Client: My target is a DUF302 domain-containing protein from Cytophagales, possibly a single domain of it: METNWSKLRPLSKLDQLGETIIKTAFILSQDHNVITSYLNHYGANFKIACLKRGGEFEVLCRQICVDRTTYSFIPHKGLRSNLLIGLVMFIDGQKPVKYLFPSTVWQTPNQLFTNSSVNHAEYGISVNRKTFAELAEYAFEKQILNY

The starting minibinder is: MIIFEDFKYEIIKENEEFLLGLILDKEGKFIGPFFIDFETDFLYHDADDAYVVKYEDNTVTARPKTEEELLQ

Predicted complex (target, then binder):
């Protein structure tokens, strides 16, 4: 399998692929329904219904192509208890890696889940050697069991 | 053009730059996404290692691996 993600032009092609990767991972779990595929809300791409755990969540999809960028920012207005972040990390030479975490992680900002004090309207995800271990704790396959 | 021996597909988005779709089994059960970048002829799919998926001559083909192929 050729996996030169960083060579795609423009890199924005990965946005729809990343959203599709996350959406289909929920479908494949068989414990979730995708309720709305395209939301016109600030900070969300679709909604899910959690068939085992109950409740509904909005899902915001983000992508990082590690060989070209190490940061993705999150709209400040999107942080709420019913919002999940689905992150797809594209690494040259590898299959995409999926992560899932609640938007409430930014209540306690750190090196991975950043809060820019300069403008106070910008949260982010900073992926690098120092933060990979913490990010791995949010592997999609582990986290989906909580929803 | 997309040709599957044992699978079906649905197209999510297609334009001059790329094709994004879903691979389904014969019964309509979802298997995984696939993505083709037309500029670089790059193919990605999320089928497991038990499948052979090819993109050649503007055509995608997909079939299960044979027992011999699984041993390689």
């Amino acid at each position: 399998m050729e996996t030169n993600w960083s060579k795609l032009r423009p890199l924005s092609k990965l946005d729809q692929l990343g959203e599709t990767i996350i959406k289909t991972a929920f479908i494949l779990s068989q414990d979730h329904n995708v309720i709305t595929s395209y939301l016109n809300h600030y900070g969300a791409n679709f909604k899910i219904a959690c068939l085992k755990r109950g409740g509904e969540f909005e899902v915001l999809c983000r992508q990082i192509c590690v060989d070209r960028t190490t940061y993705s920012f999150i709209p400040h207005k999107g942080l709420r208890s019913n919002l999940l972040i689905g992150l797809v990390m594209f690494i040259d030479g590898q299959k995409p890696v999926k992560y899932l975490f609640p938007s409430t992680v930014w209540q306690t900002p750190n090196q991975l889940f950043t809060n820019s004090s300069v403008n106070h309207a910008e949260y982010g995800i900073s992926v690098n050697r120092k933060t990979f271990a913490e990010l791995a704790e949010y592997a999609f396959e582990k986290q989906i069991l909580n929803y | 053009m997309i040709i599957f021996e044992d699978f079906k597909y649905e197209i999510i988005k297609e334009n001059e730059e790329f094709l994004l779709g879903l691979i389904l089994d014969k019964e309509g059960k979802f298997i995984g996404p696939f993505f083709i970048d037309f500029e670089t002829d790059f193919l990605y799919h999320d089928a497991d290692d038990a499948y052979v998926v090819k993109y050649e001559d503007n055509t995608v083909t997909a079939r299960p691996k044979t027992e011999e192929e699984l041993l390689q």

Where does it sit?

Consultant: Its strands lie against a mostly helical patch near the target's N-terminus. Every structure and outcome here is computed, with no experimental confirmation. Each variant is built on and compared with the best design so far, the reference, and only improvements carry forward.

Client: What happens to affinity when L22V is introduced?

Consultant: Predicted affinity holds steady. Leucine and valine at this third-strand position both just graze target Thr20 and Thr24, so shortening seems to cost little.

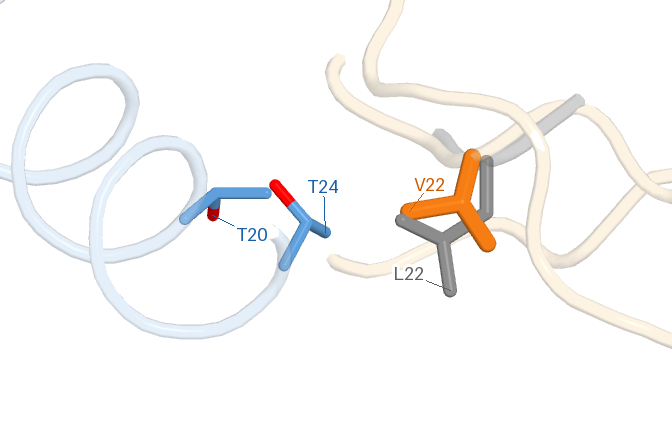
L22V near target Thr20 and Thr24, with the old side chain gray, the new orange and target residues blue. Dashes in these pictures mark polar contacts in a single prediction; a bond that most other predictions lack is treated as absent in the text.

Client: If F35Q were built, would it beat the reference?

Consultant: Probably not; it is predicted to fall far short. Binder Phe35, on the fourth strand, rests against target Leu8 and Leu17. With glutamine there is no reliable docking, suggesting these leucines need a nonpolar partner.

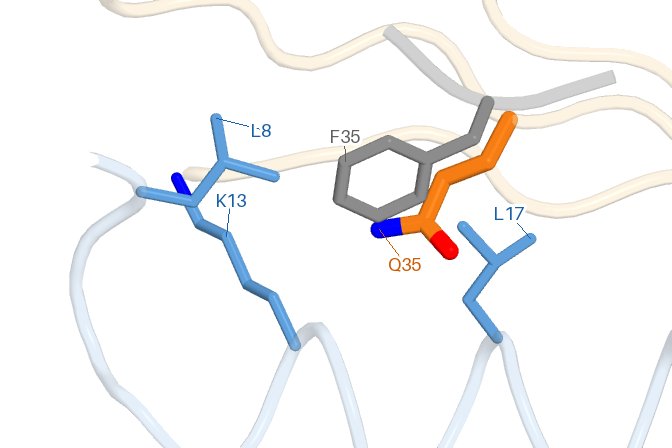
F35Q beside target Leu8, Lys13 and Leu17.

Client: Is binding lower or higher after I11V, F42I and Y44I together?

Consultant: Lower, by prediction. On the fifth strand, position 42 gives up target Glu2, Thr3, Trp5 and Leu8, while 44 keeps Trp5 and adds Thr3 but loses Leu17, Ile21 and Pro96. Position 11 makes no consistent contact. Lost aromatic packing may outweigh gains elsewhere, though no edit is isolated.

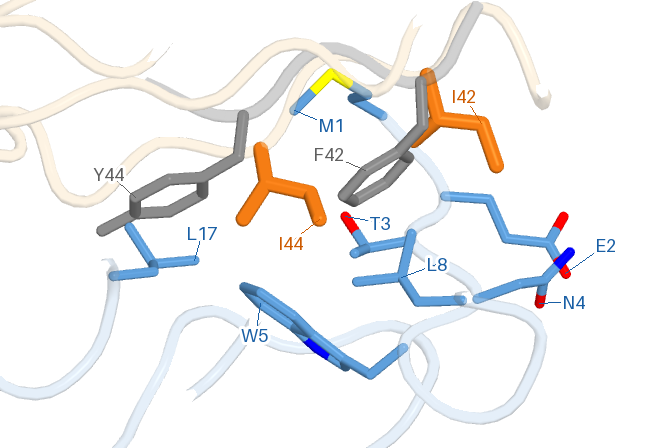
Y44I and F42I near target Thr3, Trp5 and Leu8.

Client: I only have budget for improvements. Does F30I qualify?

Consultant: It qualifies; predicted binding rises greatly, making this the reference. Binder loop residue Phe30 only brushes target Leu28, whereas isoleucine settles against Ile27. The branched chain may fit that helical surface better.

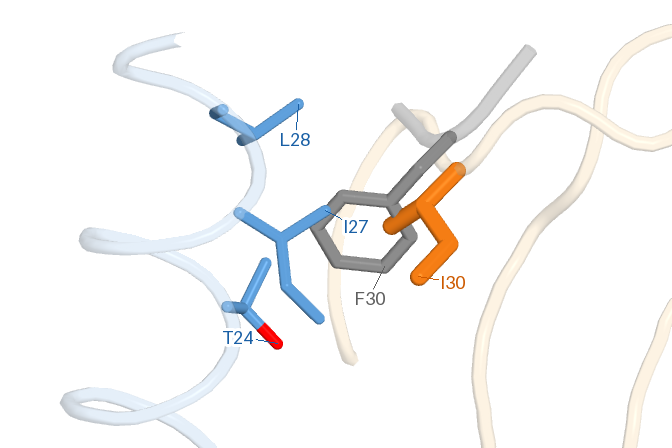
F30I with target Thr24, Ile27 and Leu28.

Client: What does P33D do to affinity?

Consultant: Predicted affinity falls sharply. Binder Pro33, on the fourth strand, lies against target Thr24; aspartate meets Thr20 instead. Partly burying a charge there is probably costly.

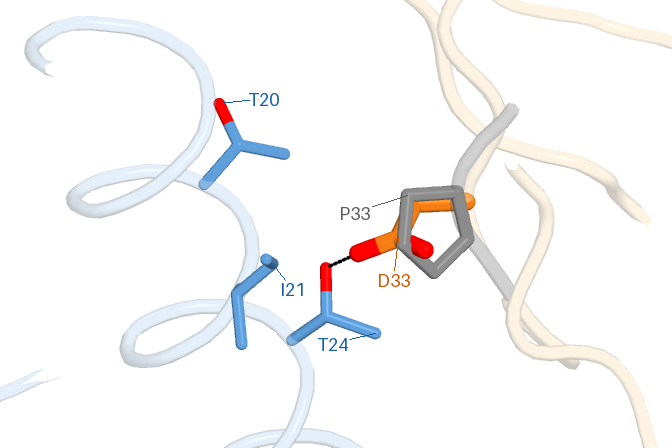
P33D with target Thr20, Ile21 and Thr24.

Client: Would L22M outdo the reference?

Consultant: Probably not; they are predicted to be even. Methionine skims target Thr20 and Thr24 just as leucine does. Salt bridges appear from binder Glu39 and Asp48 to target Lys13 and Lys95, without evident benefit.

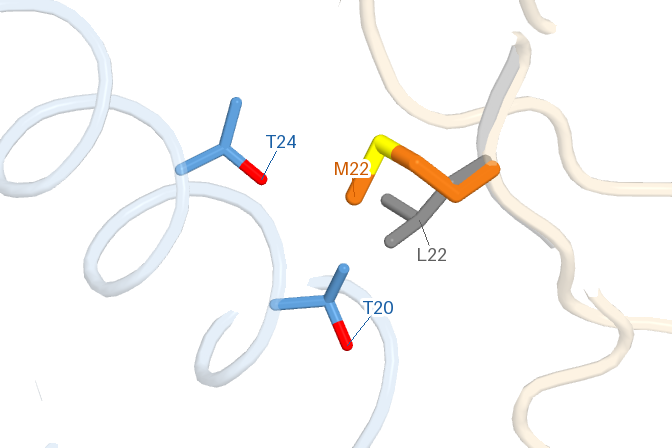
L22M beside target Thr20 and Thr24.

Client: Is binding lower or higher after I30Q?

Consultant: Lower, as modelled. Glutamine still reaches target Ile27, but its polar amide presumably suits that hydrocarbon less well than isoleucine does.

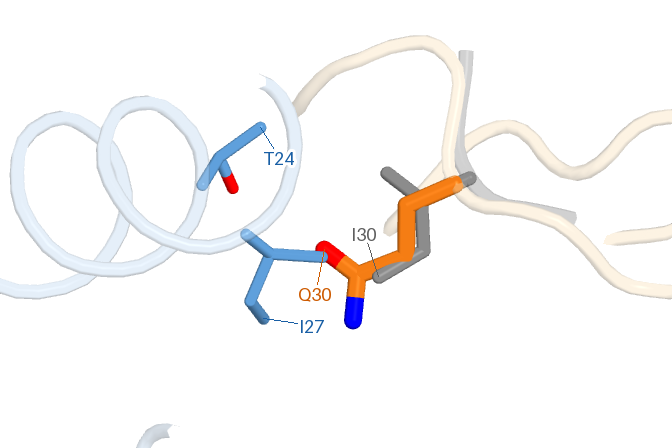
I30Q near target Thr24 and Ile27.

Client: Does combining F35Y, F42W and D46M merit my budget?

Consultant: It doesn't; predicted binding drops steeply. Binder Tyr35 retains target Leu17, and Trp42 trades target Leu8 for Met1. Binder loop position 46, previously unengaged, picks up target Ile21 as binder Tyr44 loses it. Crowding is plausible, but the blame can't be apportioned.

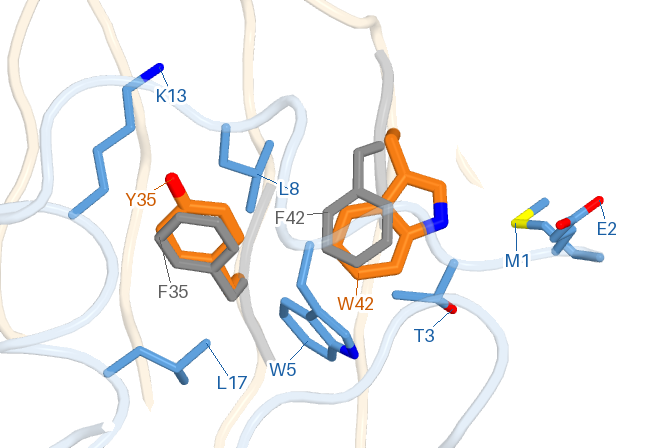
F42W and F35Y with target Met1, Trp5, Leu8 and Leu17.

Client: How does affinity respond to D46P?

Consultant: It is predicted to fall. Neither residue holds a lasting target contact, but binder Tyr44 loses target Ile21. Proline may constrain the loop and shift the adjoining strand.

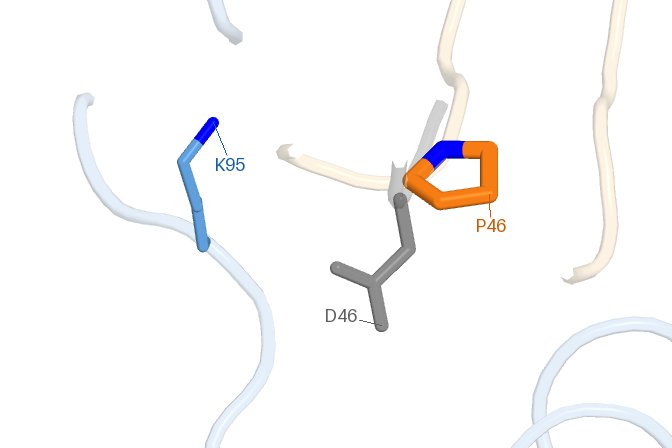
D46P near target Lys95.

Client: Assuming I12V were made, would it bind better?

Consultant: Probably not; expect a tie. Binder Ile12, on the second strand, leans on target Thr20, which valine hardly reaches. That contact appears to matter little, unless an added salt bridge from binder Glu39 to target Lys13 compensates.

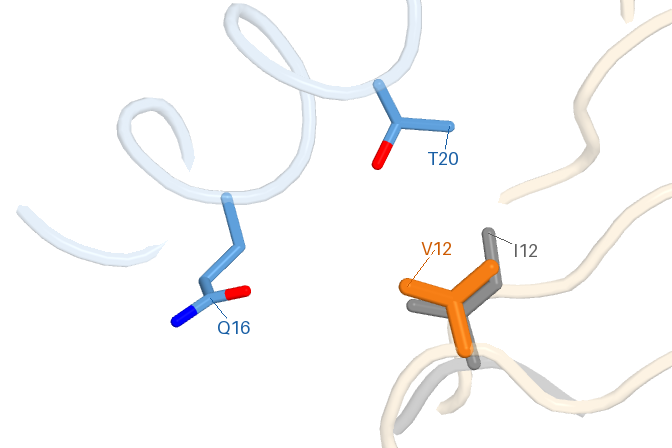
I12V with target Gln16 and Thr20.

Client: Is binding lower or higher with L24F, F35L and D46Y?

Consultant: Higher, by prediction, so all three join F30I in the reference. Unlike aspartate, binder Tyr46 nestles against target Ile21, Lys95, Pro96 and Lys98, and hydrogen-bonds to Lys98. A ring with a hydroxyl suits such mixed surroundings. Binder position 35 moves from target Leu17 to Leu8 and Lys13, while position 24 stays unengaged. Tyrosine is a tempting explanation, but the credit belongs to the set.

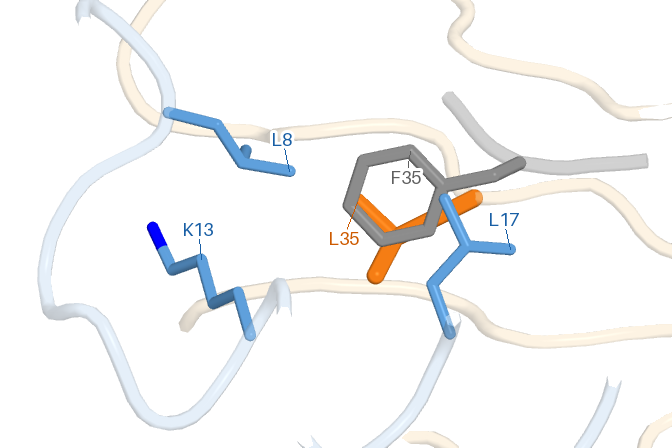
F35L among target Leu8, Lys13 and Leu17.

Client: Does L43R qualify for funding?

Consultant: It doesn't; predicted binding plunges. Binder Leu43, on the fifth strand, shares a backbone hydrogen bond with target Glu2, and the variant has no dependable placement. Arginine could make the same bond, so the contacts don't explain this.

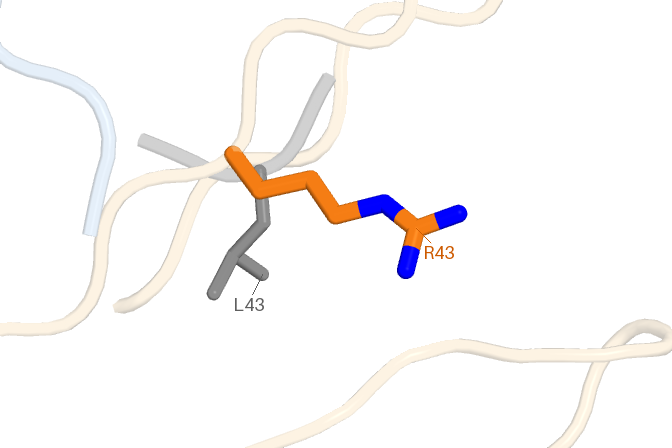
L43R, with no target residue near enough to draw.

Client: What happens to affinity with D37R?

Consultant: Computed affinity falls heavily. Binder Asp37, on the fourth strand, touches target Leu8 and forms a salt bridge with Lys13. Arginine probably repels that lysine, and no convincing complex emerges.

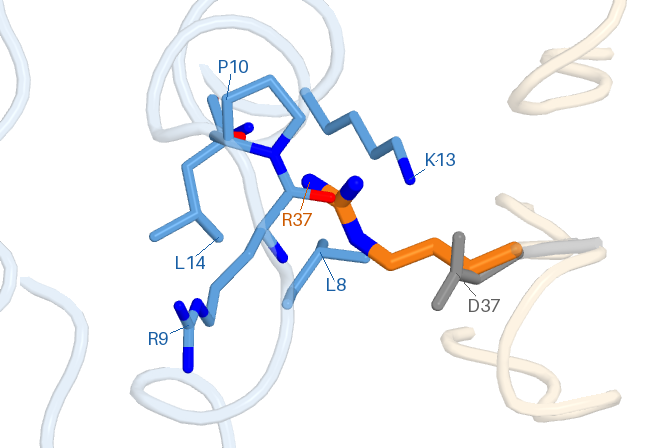
D37R laid onto the earlier design's pose, near target Leu8, Arg9 and Lys13.

Client: Would Y44I alone beat the reference?

Consultant: Probably not; it is expected to trail badly. Binder Tyr44 now covers target Glu2, Trp5 and Leu8, and isoleucine leaves the docking uncertain. The broad ring seems important beside that tryptophan.

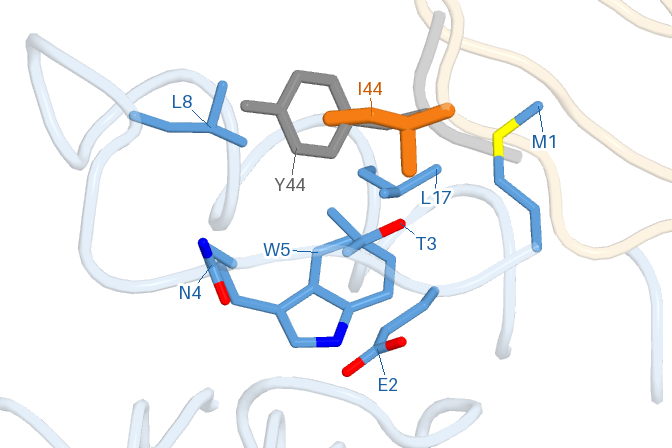
Y44I with target Glu2, Trp5 and Leu8.

Client: Do I12S, E17W and D37Y together lower or raise binding?

Consultant: They lower predicted binding greatly. Binder Ile12 and loop residue Glu17 only graze target Thr20 and Lys13 respectively, whereas Asp37 pairs with that lysine. Losing this charge is a likely cause, but the edits are combined and the variant's placement is unresolved.

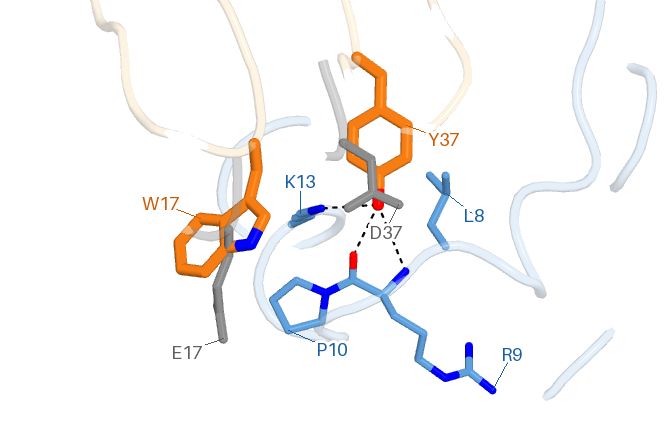
D37Y and E17W near target Leu8, Arg9 and Lys13.

Client: Is a variant with L22H, F34Q and H45W worth paying for?

Consultant: No; modelled binding goes far down. Binder His22 hydrogen-bonds to target Thr24 where leucine packs, Gln34 loses a faint touch on target Leu17, and Trp45 keeps target Met1. Binder Lys29, Ile30 and Tyr46 also lose target Leu28, Thr24 and Lys98 respectively, suggesting that both loops sit less snugly.

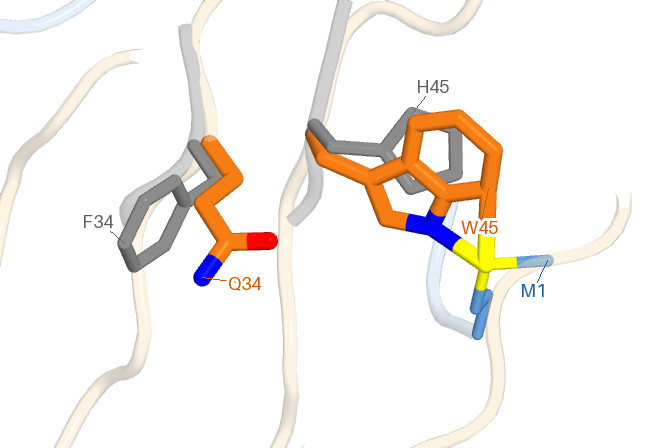
H45W and F34Q with target Met1.

Client: What does L20F do to affinity?

Consultant: Predicted affinity drops a long way. Binder Leu20, on the third strand, fits against target Gln16 and Leu17. Phenylalanine yields no trustworthy arrangement, perhaps because its ring is too bulky against the helix.

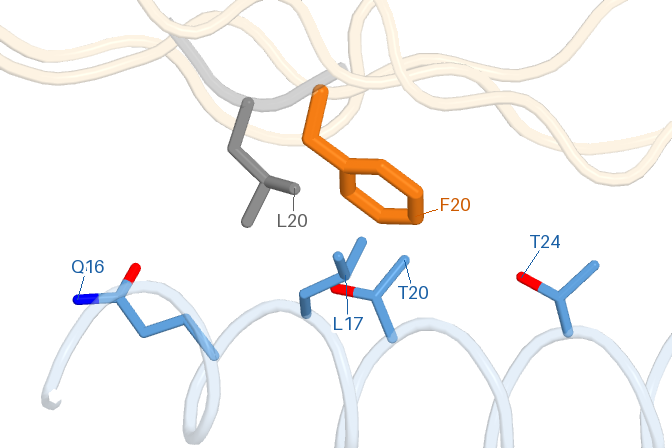
L20F beside target Gln16, Leu17 and Thr20.

Client: If F42E were built, would it beat the reference?

Consultant: Most likely, yes; it is predicted to bind better and becomes the reference. By this stage binder Phe42 touches only target Glu2. Glutamate makes no stable contact, while binder Tyr44 gains target Thr3. Removing the ring may let that tyrosine settle, though the contacts don't fully explain the gain.

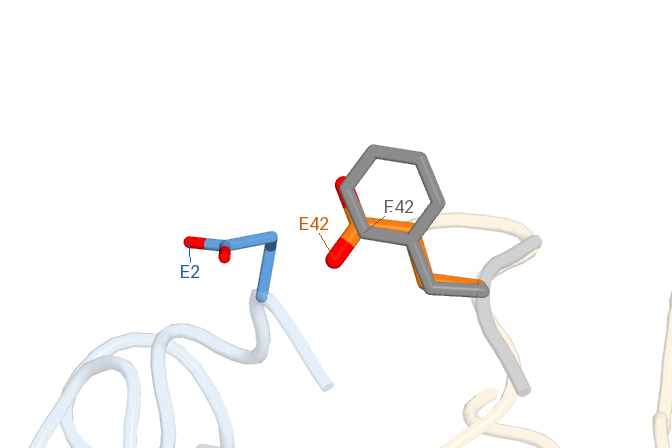
F42E near target Glu2.

Client: Which design is best overall?

Consultant: The one carrying L24F, F30I, F35L, F42E and D46Y, predicted to bind far better than the start, with a confidently modelled interface: MIIFEDFKYEIIKENEEFLLGLIFDKEGKIIGPFLIDFETDELYHYADDAYVVKYEDNTVTARPKTEEELLQ

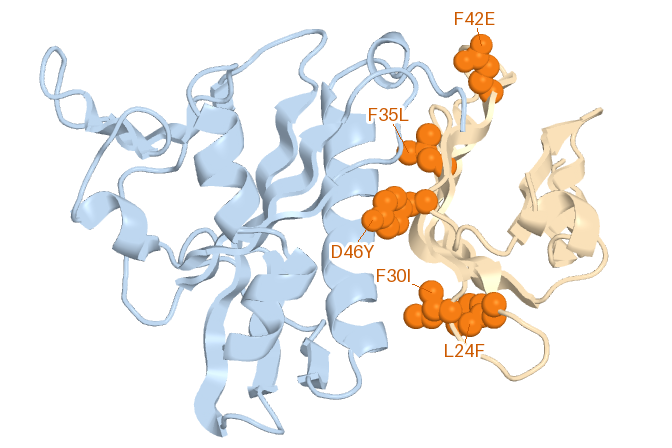
The final complex, with the target pale blue, the binder pale orange and side chains that differ from the start as orange spheres.

Client: So what does this target want from a binder?

Consultant: The predictions favor modestly sized nonpolar side chains along its helical face: binder Leu20 against target Gln16 and Leu17, Ile30 against Thr24 and Ile27, Pro33 against Leu17, Thr20 and Ile21, and Leu35 against Leu8 and Lys13. They favor an aromatic at binder position 44 beside target Trp5, and an acid at 37 facing target Lys13. Binder Glu39 and Asp49 add salt bridges to target Lys13 and Lys95, though neither is tested. Binder Tyr46 extends the interface to target Lys95, Pro96 and Lys98, but like Leu35 it is supported only in combination.

Binder positions 12 and 22 tolerate the aliphatic swaps tried, and 42 needs no ring in the final setting. The predictions argue against glutamine at 30 or 35, aspartate at 33, arginine at 37 or 43, proline at 46, a bulky ring at 20 and loss of the ring at 44.